The target is an acetyltransferase from Gammaproteobacteria.

Target sequence: MQLSGQRIKLSPFDETDKRLFIEISMCPKMMEHVYEAFTYEDAAAAFAAKSQPWTIESDGWLSLGISETETGEKLGNIGLKIVNHEAKIAVVGYMIKQGAQGKGFASEALNLLKDYALNGLELNKLTATCSVHNMGSFKLLEKLGFVREGRLQQNSLISNKYVDDYIYGLCK

Starting minibinder: SRIARALRRLADFLAKLPAPPEELTLDVDDDDETVYVVVAHAAGSKKAKPYSHRSTEERAQRSLTSLENKMMPVDGFVAKVKLE

Computed backbone of the complex, before any changes:
């Protein structure tokens, strides 16, 4: 499957997405609100795990590479994971490389995924969590219609400090 | 601190294993005070380490679930560890 937007395309992870995924996963700045930055070995293993075949019955991530339509340049990745098959609820997440941030690519990518998830896959709800300190992320979610449903106290441990997370939802 | 020592004992034990286990109870007897530790590793990695800790199993399971729902593919389990 492939989702096409005005400036970007979303395509299932393949070998062409590996280099950027590893670069992002090893970058402390990119990972600052997510998880400890990976070593190369761990990032490569994580890429292999995220590249597994996916169906609506899968428990793992549907992982999509984000590329610029005119140049083919890889910009990042976006995906979803079904967390409740009976209720048709999925969590979504994305990462845009530093040189591509602030240009609306994340917004366009999340819009494409949102439409595919709710209308194409017929899911009932999308959810997302992010650090309360990640203003770019939670502002983007709000812009796209996600509603803040709560604050999870001390939900993440990053750089030996507990951080609260916001949890967001978007119903069909 | 007691928690720091428990985390160190757990980390040392995990370092000796050939692969991460699916569950673990480390040095716990019936009357012991315990802590529940979320142990994590990058998906497909053989190296696991403590990620977070909680006073109850339920809170540790919620932390594990939240970790597994992050965009980065991380696997984990909850370990029950003695507080000394």
């Amino acid at each position: 499957m492939q989702l096409s937007g005005q400036r970007i395309k979303l395509s299932p992870f393949d070998e062409t997405d590996k280099r950027l995924f590893i670069e992002i996963s090893m970058c402390p700045k990119m990972m600052e609100h997510v998880y400890e930055a990976f070593t190369y070995e761990d990032a490569a293993a994580a890429f292999a795990a995220k590249s597994q075949p996916w169906t609506i019955e899968s428990d793992g991530w549907l992982s999509l590479g984000i590329s610029e339509t005119e140049t083919g340049e890889k910009l990042g990745n976006i995906g979803l994971k079904i967390v409740n098959h009976e209720a048709k609820i999925a969590v979504v997440g994305y990462m845009i490389k530093q040189g591509a941030q602030g240009k609306g690519f994340a917004s366009e990518a999340l819009n494409l995924l949102k439409d595919y998830a709710l209308n194409g896959l017929e899911l009932n709800k999308l959810t997302a969590t992010c650090s309360v300190h990640n203003m770019g992320s939670f502002k983007l979610l709000e812009k796209l219609g996600f509603v803040r449903e709560g604050r999870l106290q001390q939900n993440s441990l990053i750089s030996n400090k507990y951080v609260d997370d916001y949890i967001y939802g978007l119903c069909k | 601190s007691r928690i720091a020592r428990a985390l160190r004992r757990l980390a040392d034990f995990l370092a000796k294993l050939p692969a991460p286990p699916e569950e673990l109870t480390l040095d716990v007897d019936d009357d012991d005070e315990t802590v529940y530790v979320v142990v994590a590793h990058a998906a497909g990695s053989k190296k696991a380490k403590p990620y977070s800790h909680r006073s109850t199993e339920e809170r540790a399971q919620r932390s594990l679930t939240s970790l597994e729902n992050k965009m980065m593919p991380v696997d984990g389990f909850v370990a029950k560890v003695k507080l000394e």

All structures and outcomes here are computational predictions, not experimental measurements.

The first mutant is A42L/A43S, written A42->L/A43->S from here on. In the starting binder, the initial incumbent, strand residue A42 rests against target F38 and D42, while loop residue A43 grazes target A45, A46 and A49. Relative to the incumbent, the pair makes a poorer predicted binder. No reliable bound structure emerges; leucine may be too bulky, but the two mutations cannot be judged separately.

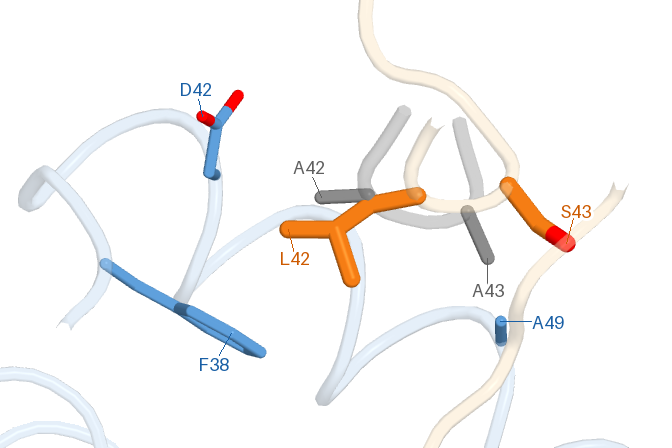
A42->L/A43->S near target F38, D42 and A49, with old side chains gray, new ones orange and target residues blue. Throughout, dashed lines are the polar contacts of just the one model drawn; some don't hold up in repeat predictions, and the text doesn't count them.

Next comes K49->V/S63->R/S66->H. Binder K49, on a strand, forms a salt bridge with target E36; on the second helix, S66 hydrogen-bonds to target N155 and S63 brushes it. One would expect this mutant to bind far more weakly than the incumbent. Its placement is uncertain, but valine cannot keep the salt bridge, and larger side chains may crowd target N155.

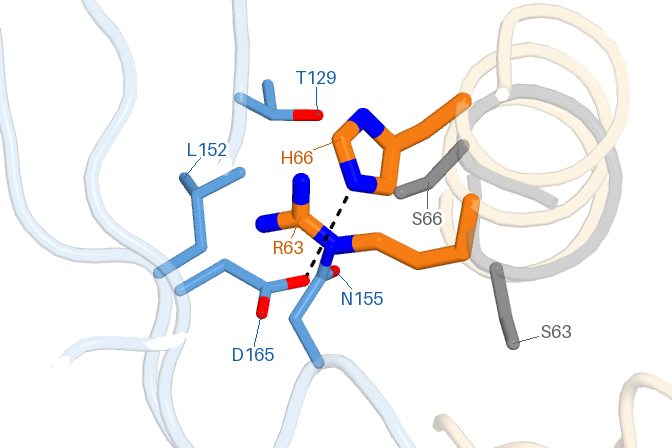
S66->H and S63->R with target T129, L152, N155 and D165.

Y51->S/N69->K replaces a strand tyrosine that lies against target Y35 and hydrogen-bonds to the target L157 backbone, and a helix asparagine that hydrogen-bonds to target K81. In the prediction, the binder appears to hold the target much less tightly. The model finds no convincing arrangement. Plausibly, serine gives up the ring's packing surface while the new lysine repels target K81.

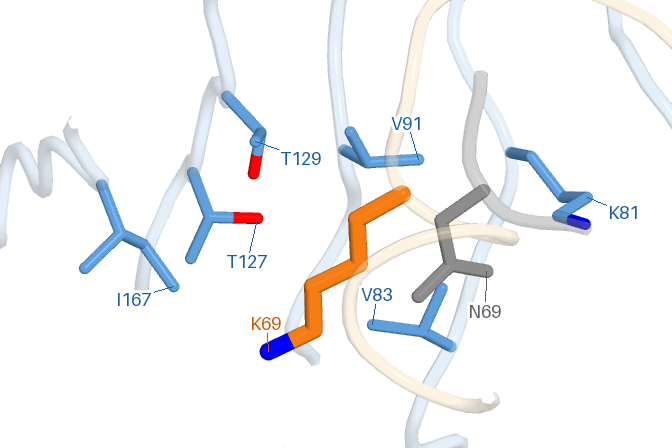
N69->K with target K81, V83, V91 and T129.

A42->Q/S45->K/L67->Y alters the alanine beside target F38, a loop serine hydrogen-bonded to target D42, and a helix leucine touching target Y35. If these are introduced, the computed verdict is severe impairment. With no trustworthy complex to inspect, crowding is only a guess, though all three side chains grow.

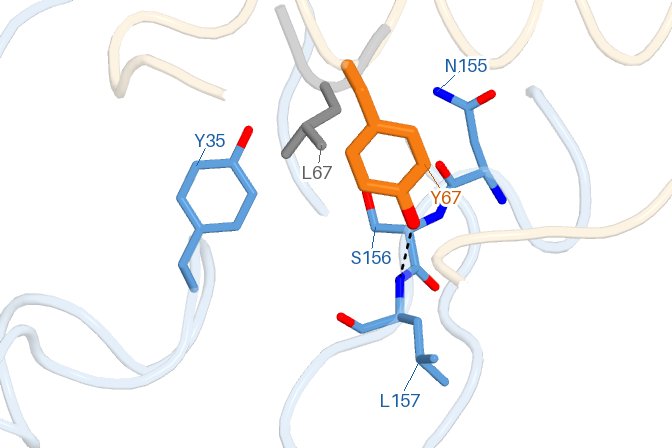
L67->Y with target Y35, N155, S156 and L157.

A43->V enlarges the loop alanine that only skims target A45, A46 and A49. The mutation gives an equivalent predicted binder and is not kept. Valine now packs against target A49, and binder M71 picks up target Y94. This edge of the interface seems to tolerate a little more hydrophobic surface without rewarding it.

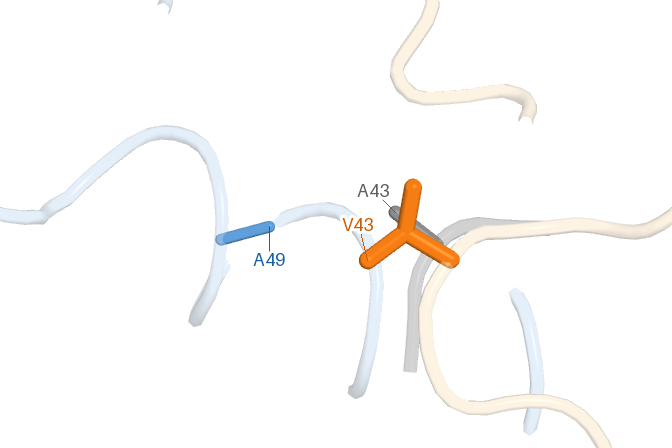
A43->V beside target A49.

In K70->L/V74->A, the helix lysine being replaced hydrogen-bonds to target S156, and the strand valine leans on target Y35. This mutant is expected to bind far more weakly. It has no dependable docked position. Leucine cannot donate a side-chain hydrogen bond and alanine offers less packing surface, so either loss could be responsible.

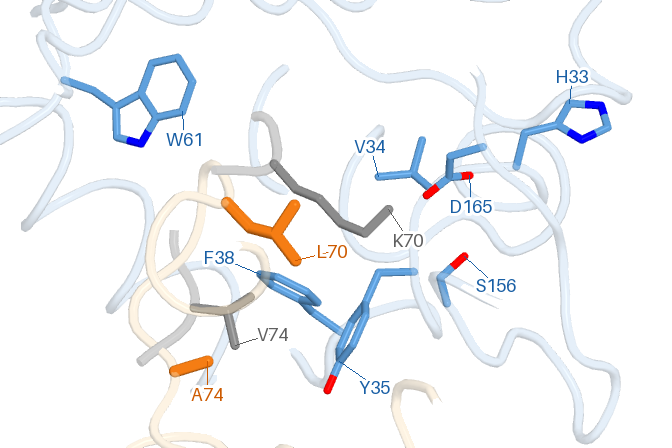
K70->L/V74->A with target V34, Y35, F38, S156 and D165.

H53->P/M71->A changes a strand histidine whose backbone hydrogen-bonds to target Y162, and a loop methionine that contacts target W61, N77, I78 and G93 and bonds through its backbone to target K50. The modelled binder appears to bind more tightly and becomes the incumbent. P53 retains the backbone bond, A71 sits against target G93 and Y94, and binder S66 gains a hydrogen bond to target D165. Proline may stiffen the backbone, or alanine may let the loop seat more easily; neither is tested alone.

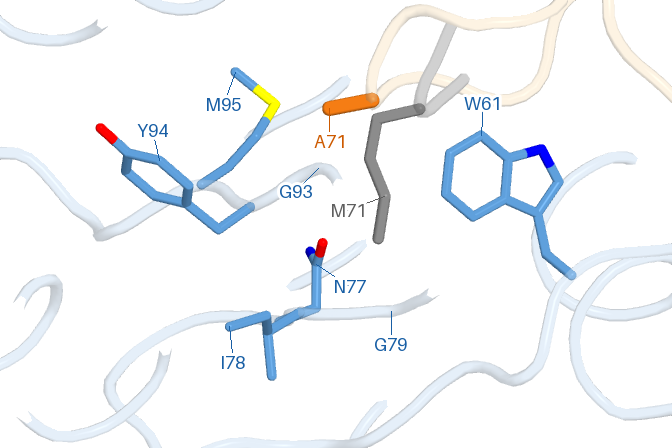
M71->A with target W61, N77, I78, G93 and Y94.

Y51->H/N69->D/K70->R follows. In the new incumbent, Y51 touches target Y35 and L157, N69 meets target K81 and V91, and K70 contacts target V34 and S156 and pairs with target D165. The predicted verdict is no change, so the incumbent stays. H51 preserves the tyrosine's contacts, D69 forms a salt bridge with target K81, and R70 adds a hydrogen bond to the target H33 backbone. Binder S66 loses its bond to target N155 and V74 its contact with target F38, which may offset those gains.

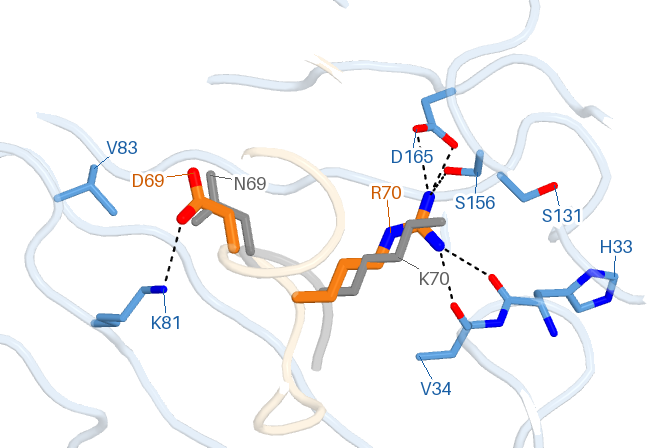
K70->R and N69->D with target H33, V34, K81, S156 and D165.

S66->Y/L67->F/N69->W puts three aromatic rings on the second helix. S66 hydrogen-bonds to target N155 and D165, L67 lightly touches target V34 and Y35, and N69 bonds to target K81. The result is a much poorer predicted binder, with no credible binding mode. The rings probably overfill a surface suited to smaller, largely polar partners.

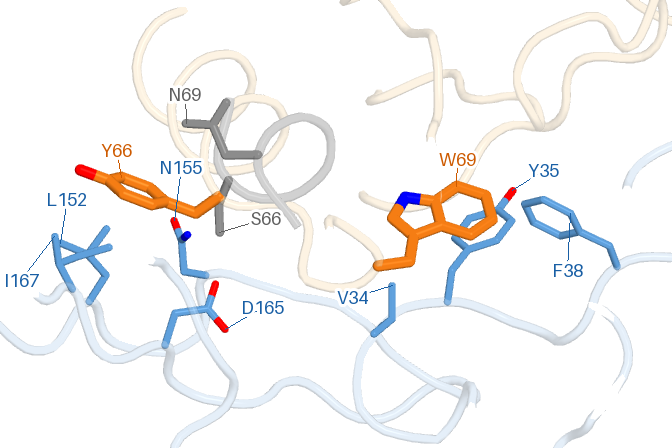
N69->W and S66->Y, laid onto the earlier design's pose, with target Y35, L152, N155 and D165.

A43->I/G44->V/R62->T touches the loop where A43 packs against target A46 and shares a backbone hydrogen bond with it. Binder G44 grazes target A45 and A49, and helix residue R62 grazes target N155. One would expect far weaker binding. The complex is not reliably modelled. Since valine was tolerated at 43, the loss of glycine's flexibility is a reasonable suspect, though unproven.

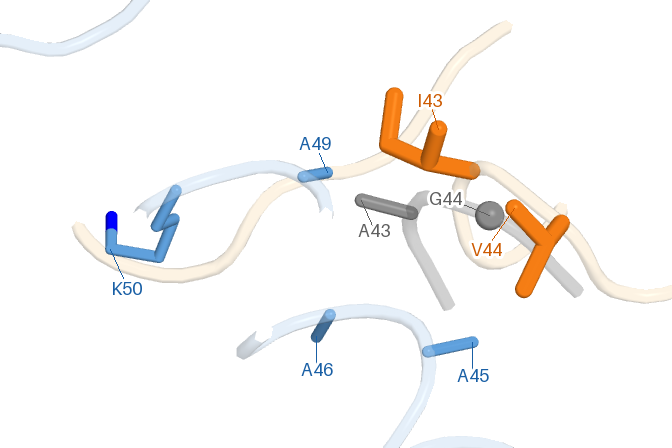
A43->I/G44->V with target A45, A46, A49 and K50.

D29->E/Y51->H/K70->R combines a loop position that has no stable target contact with the tyrosine against target Y35 and L157 and the lysine paired with target D165. This binder appears, in the model, to bind more tightly, and it takes over as incumbent. H51 keeps the packing but not the bond to the target L157 backbone, R70 keeps target S156 and D165 as partners, and binder R54 now packs on target Y162. E29 still makes no lasting contact, so the contacts do not explain why this combination outdoes the one containing N69->D.

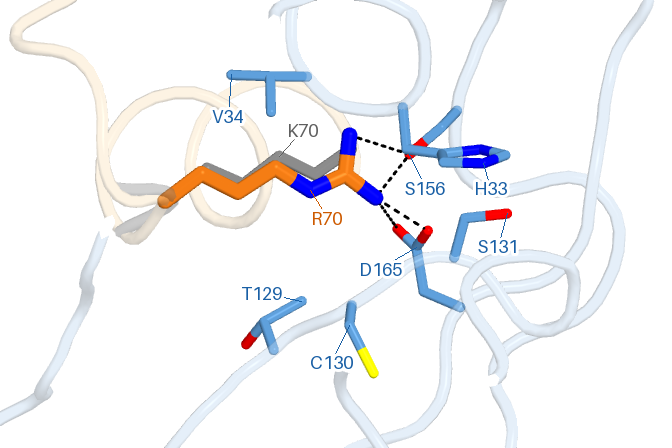
K70->R with target H33, V34, S156 and D165.

R54->F replaces a strand arginine that hydrogen-bonds to the target Q154 backbone and lies against target Y162. The computed verdict is improvement, and F54 is carried forward. The phenylalanine gives up the hydrogen bond but stays on target Y162; elsewhere, binder M72 gains target M95 and S66 loses target D165. The likely lesson of this single mutation is that the target tyrosine prefers an aromatic neighbor to a flexible, charged one.

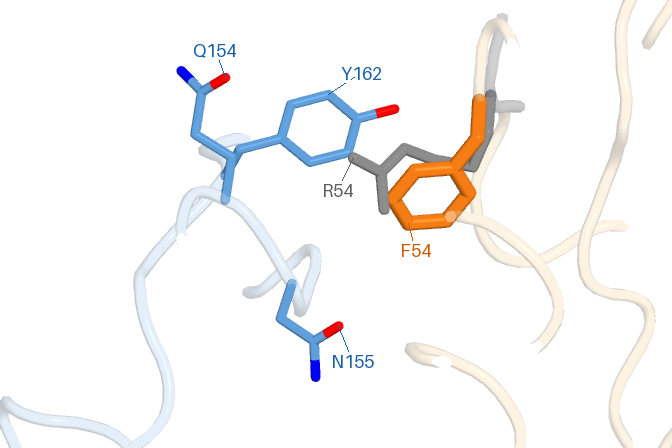
R54->F with target Q154, N155 and Y162.

A42->K lengthens the alanine that sits against target F38 and D42. It makes a far poorer predicted binder. The lysine forms salt bridges with target E36 and D42 and reaches target Y35, but binder S45 loses its bond to target D42 and V74 loses target F38. A long side chain seems to disturb its neighbors here despite the complementary charge, consistent with the earlier leucine and glutamine mutants.

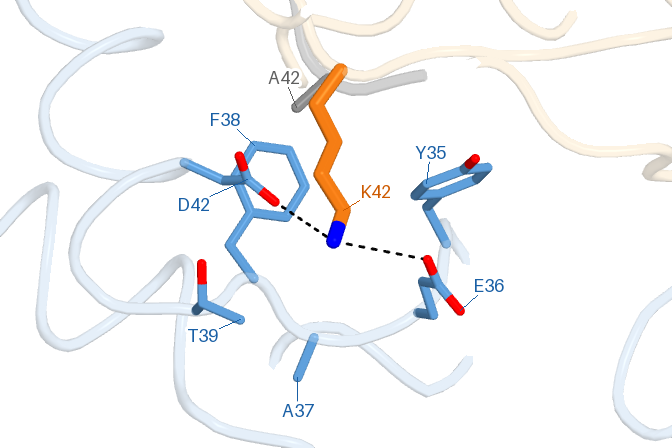
A42->K with target Y35, E36, F38 and D42.

S66->N/R70->Y changes the serine bonded to target N155 and the arginine that engages target V34, S156 and D165. The mutant is expected to bind much more weakly, and its position on the target is unresolved. Tyrosine, like leucine before it, cannot supply a positive charge for target D165, and even asparagine may be too large at 66.

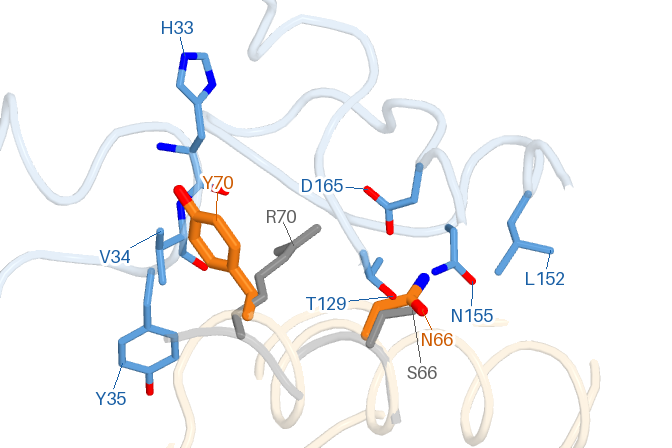
R70->Y/S66->N, laid onto the earlier design's pose, with target V34, N155 and D165.

A42->Q/R59->Y again alters the alanine by target F38 and D42, along with a helix arginine that just reaches target Q154. The binder appears far less tightly bound in the prediction. No firm structure results, but the outcome fits a need for a small residue at 42, without clearing Y59.

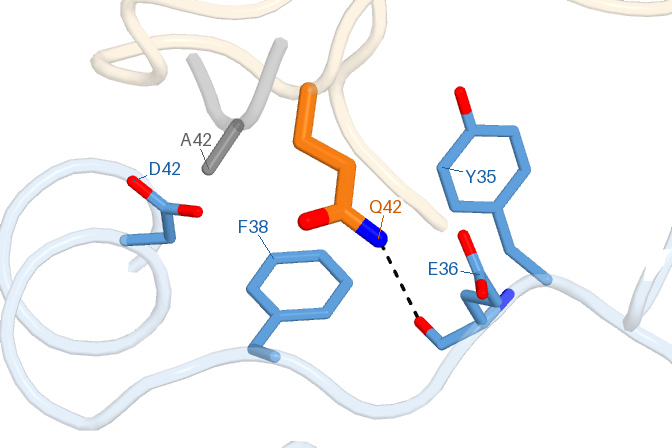
A42->Q with target Y35, E36, F38 and D42.

K47->F/S63->N replaces a loop lysine at the fringe of target E41 and D42, and a helix serine bonded to the target N155 backbone. The predicted verdict is severe impairment. F47 finds no steady partner, N63 keeps the hydrogen bond, and binder R62 and R70 even gain contacts. These changes hardly explain the result, although removing a positive charge near two acidic target residues may contribute.

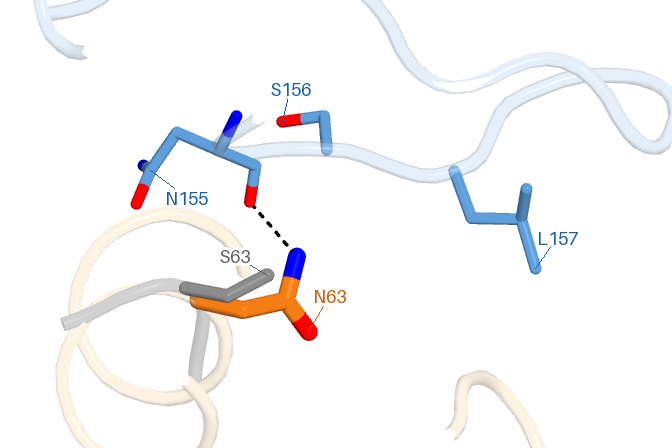
S63->N with target N155, S156 and L157.

N69->D/P73->S changes the asparagine against target K81 and V91, and a loop proline that packs on target F21, A46 and K50. The pair makes a better predicted binder, which becomes the incumbent. D69 forms a salt bridge with target K81, S73 lies against target F38, and binder R70 bonds to the backbone of target H33 and V34. The loop shifts, with binder A71 releasing target K50, G93 and Y94 and M72 taking over the bond to K50. Charge pairing and a more pliable loop may both help, but the earlier mutant containing D69 brought no gain.

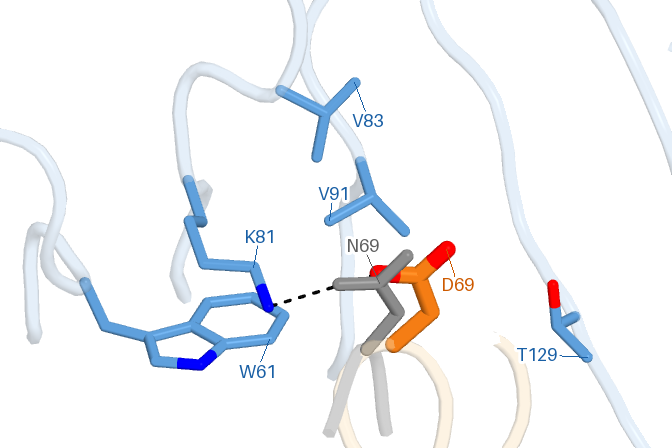
N69->D with target W61, K81, V83 and V91.

E68->D shortens a helix glutamate whose backbone hydrogen-bonds to target K81. One would expect this mutant to bind more weakly, so E68 stays. The backbone bond survives, but binder M72 loses its hydrogen bond to target W61 and its packing on target Y94. The shorter side chain, less favorable in a helix, may unsettle the adjoining loop.

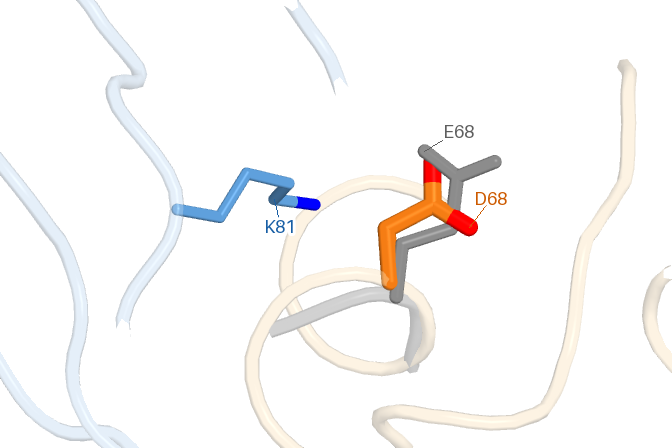
E68->D beside target K81.

The best design overall carries D29->E/Y51->H/H53->P/R54->F/N69->D/K70->R/M71->A/P73->S. Its interface is modelled with confidence, and it is predicted to bind far better than the starting binder.

Final sequence: SRIARALRRLADFLAKLPAPPEELTLDVEDDDETVYVVVAHAAGSKKAKPHSPFSTEERAQRSLTSLEDRAMSVDGFVAKVKLE

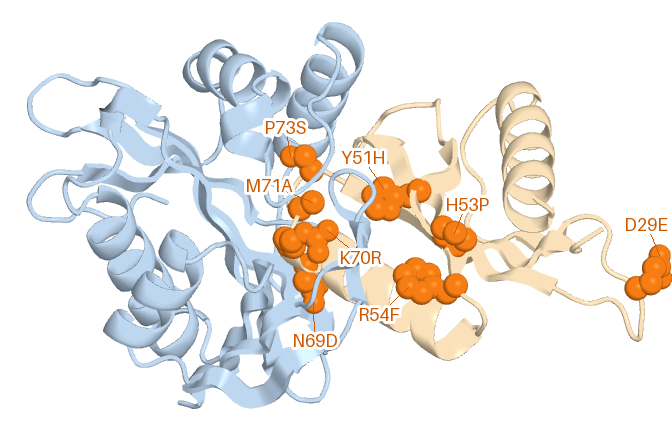
The final complex, with the target pale blue, the binder pale orange and side chains that differ from the start as orange spheres.

The predictions favor a binder whose second helix matches the target's charges: lysine or arginine at 70 for target D165, and aspartate or asparagine at 69 for target K81, with glutamate at 68. They favor rings at 51, against target Y35 and L157, and at 54, against target Y162. Binder M72 packs on target W61, G93 and Y94, flanked by small residues at 71 and 73, while L67 and V74 cover target Y35. Binder K47 and K49 pair with target E41 and E36.

The clearest thing to avoid is a long side chain at 42, even one that adds salt bridges. Mutants that enlarge the serines at 45, 63 or 66, replace G44, put a ring at 67 or remove the charge at 70 also fare badly in the predictions, although each of those changes is seen only alongside others.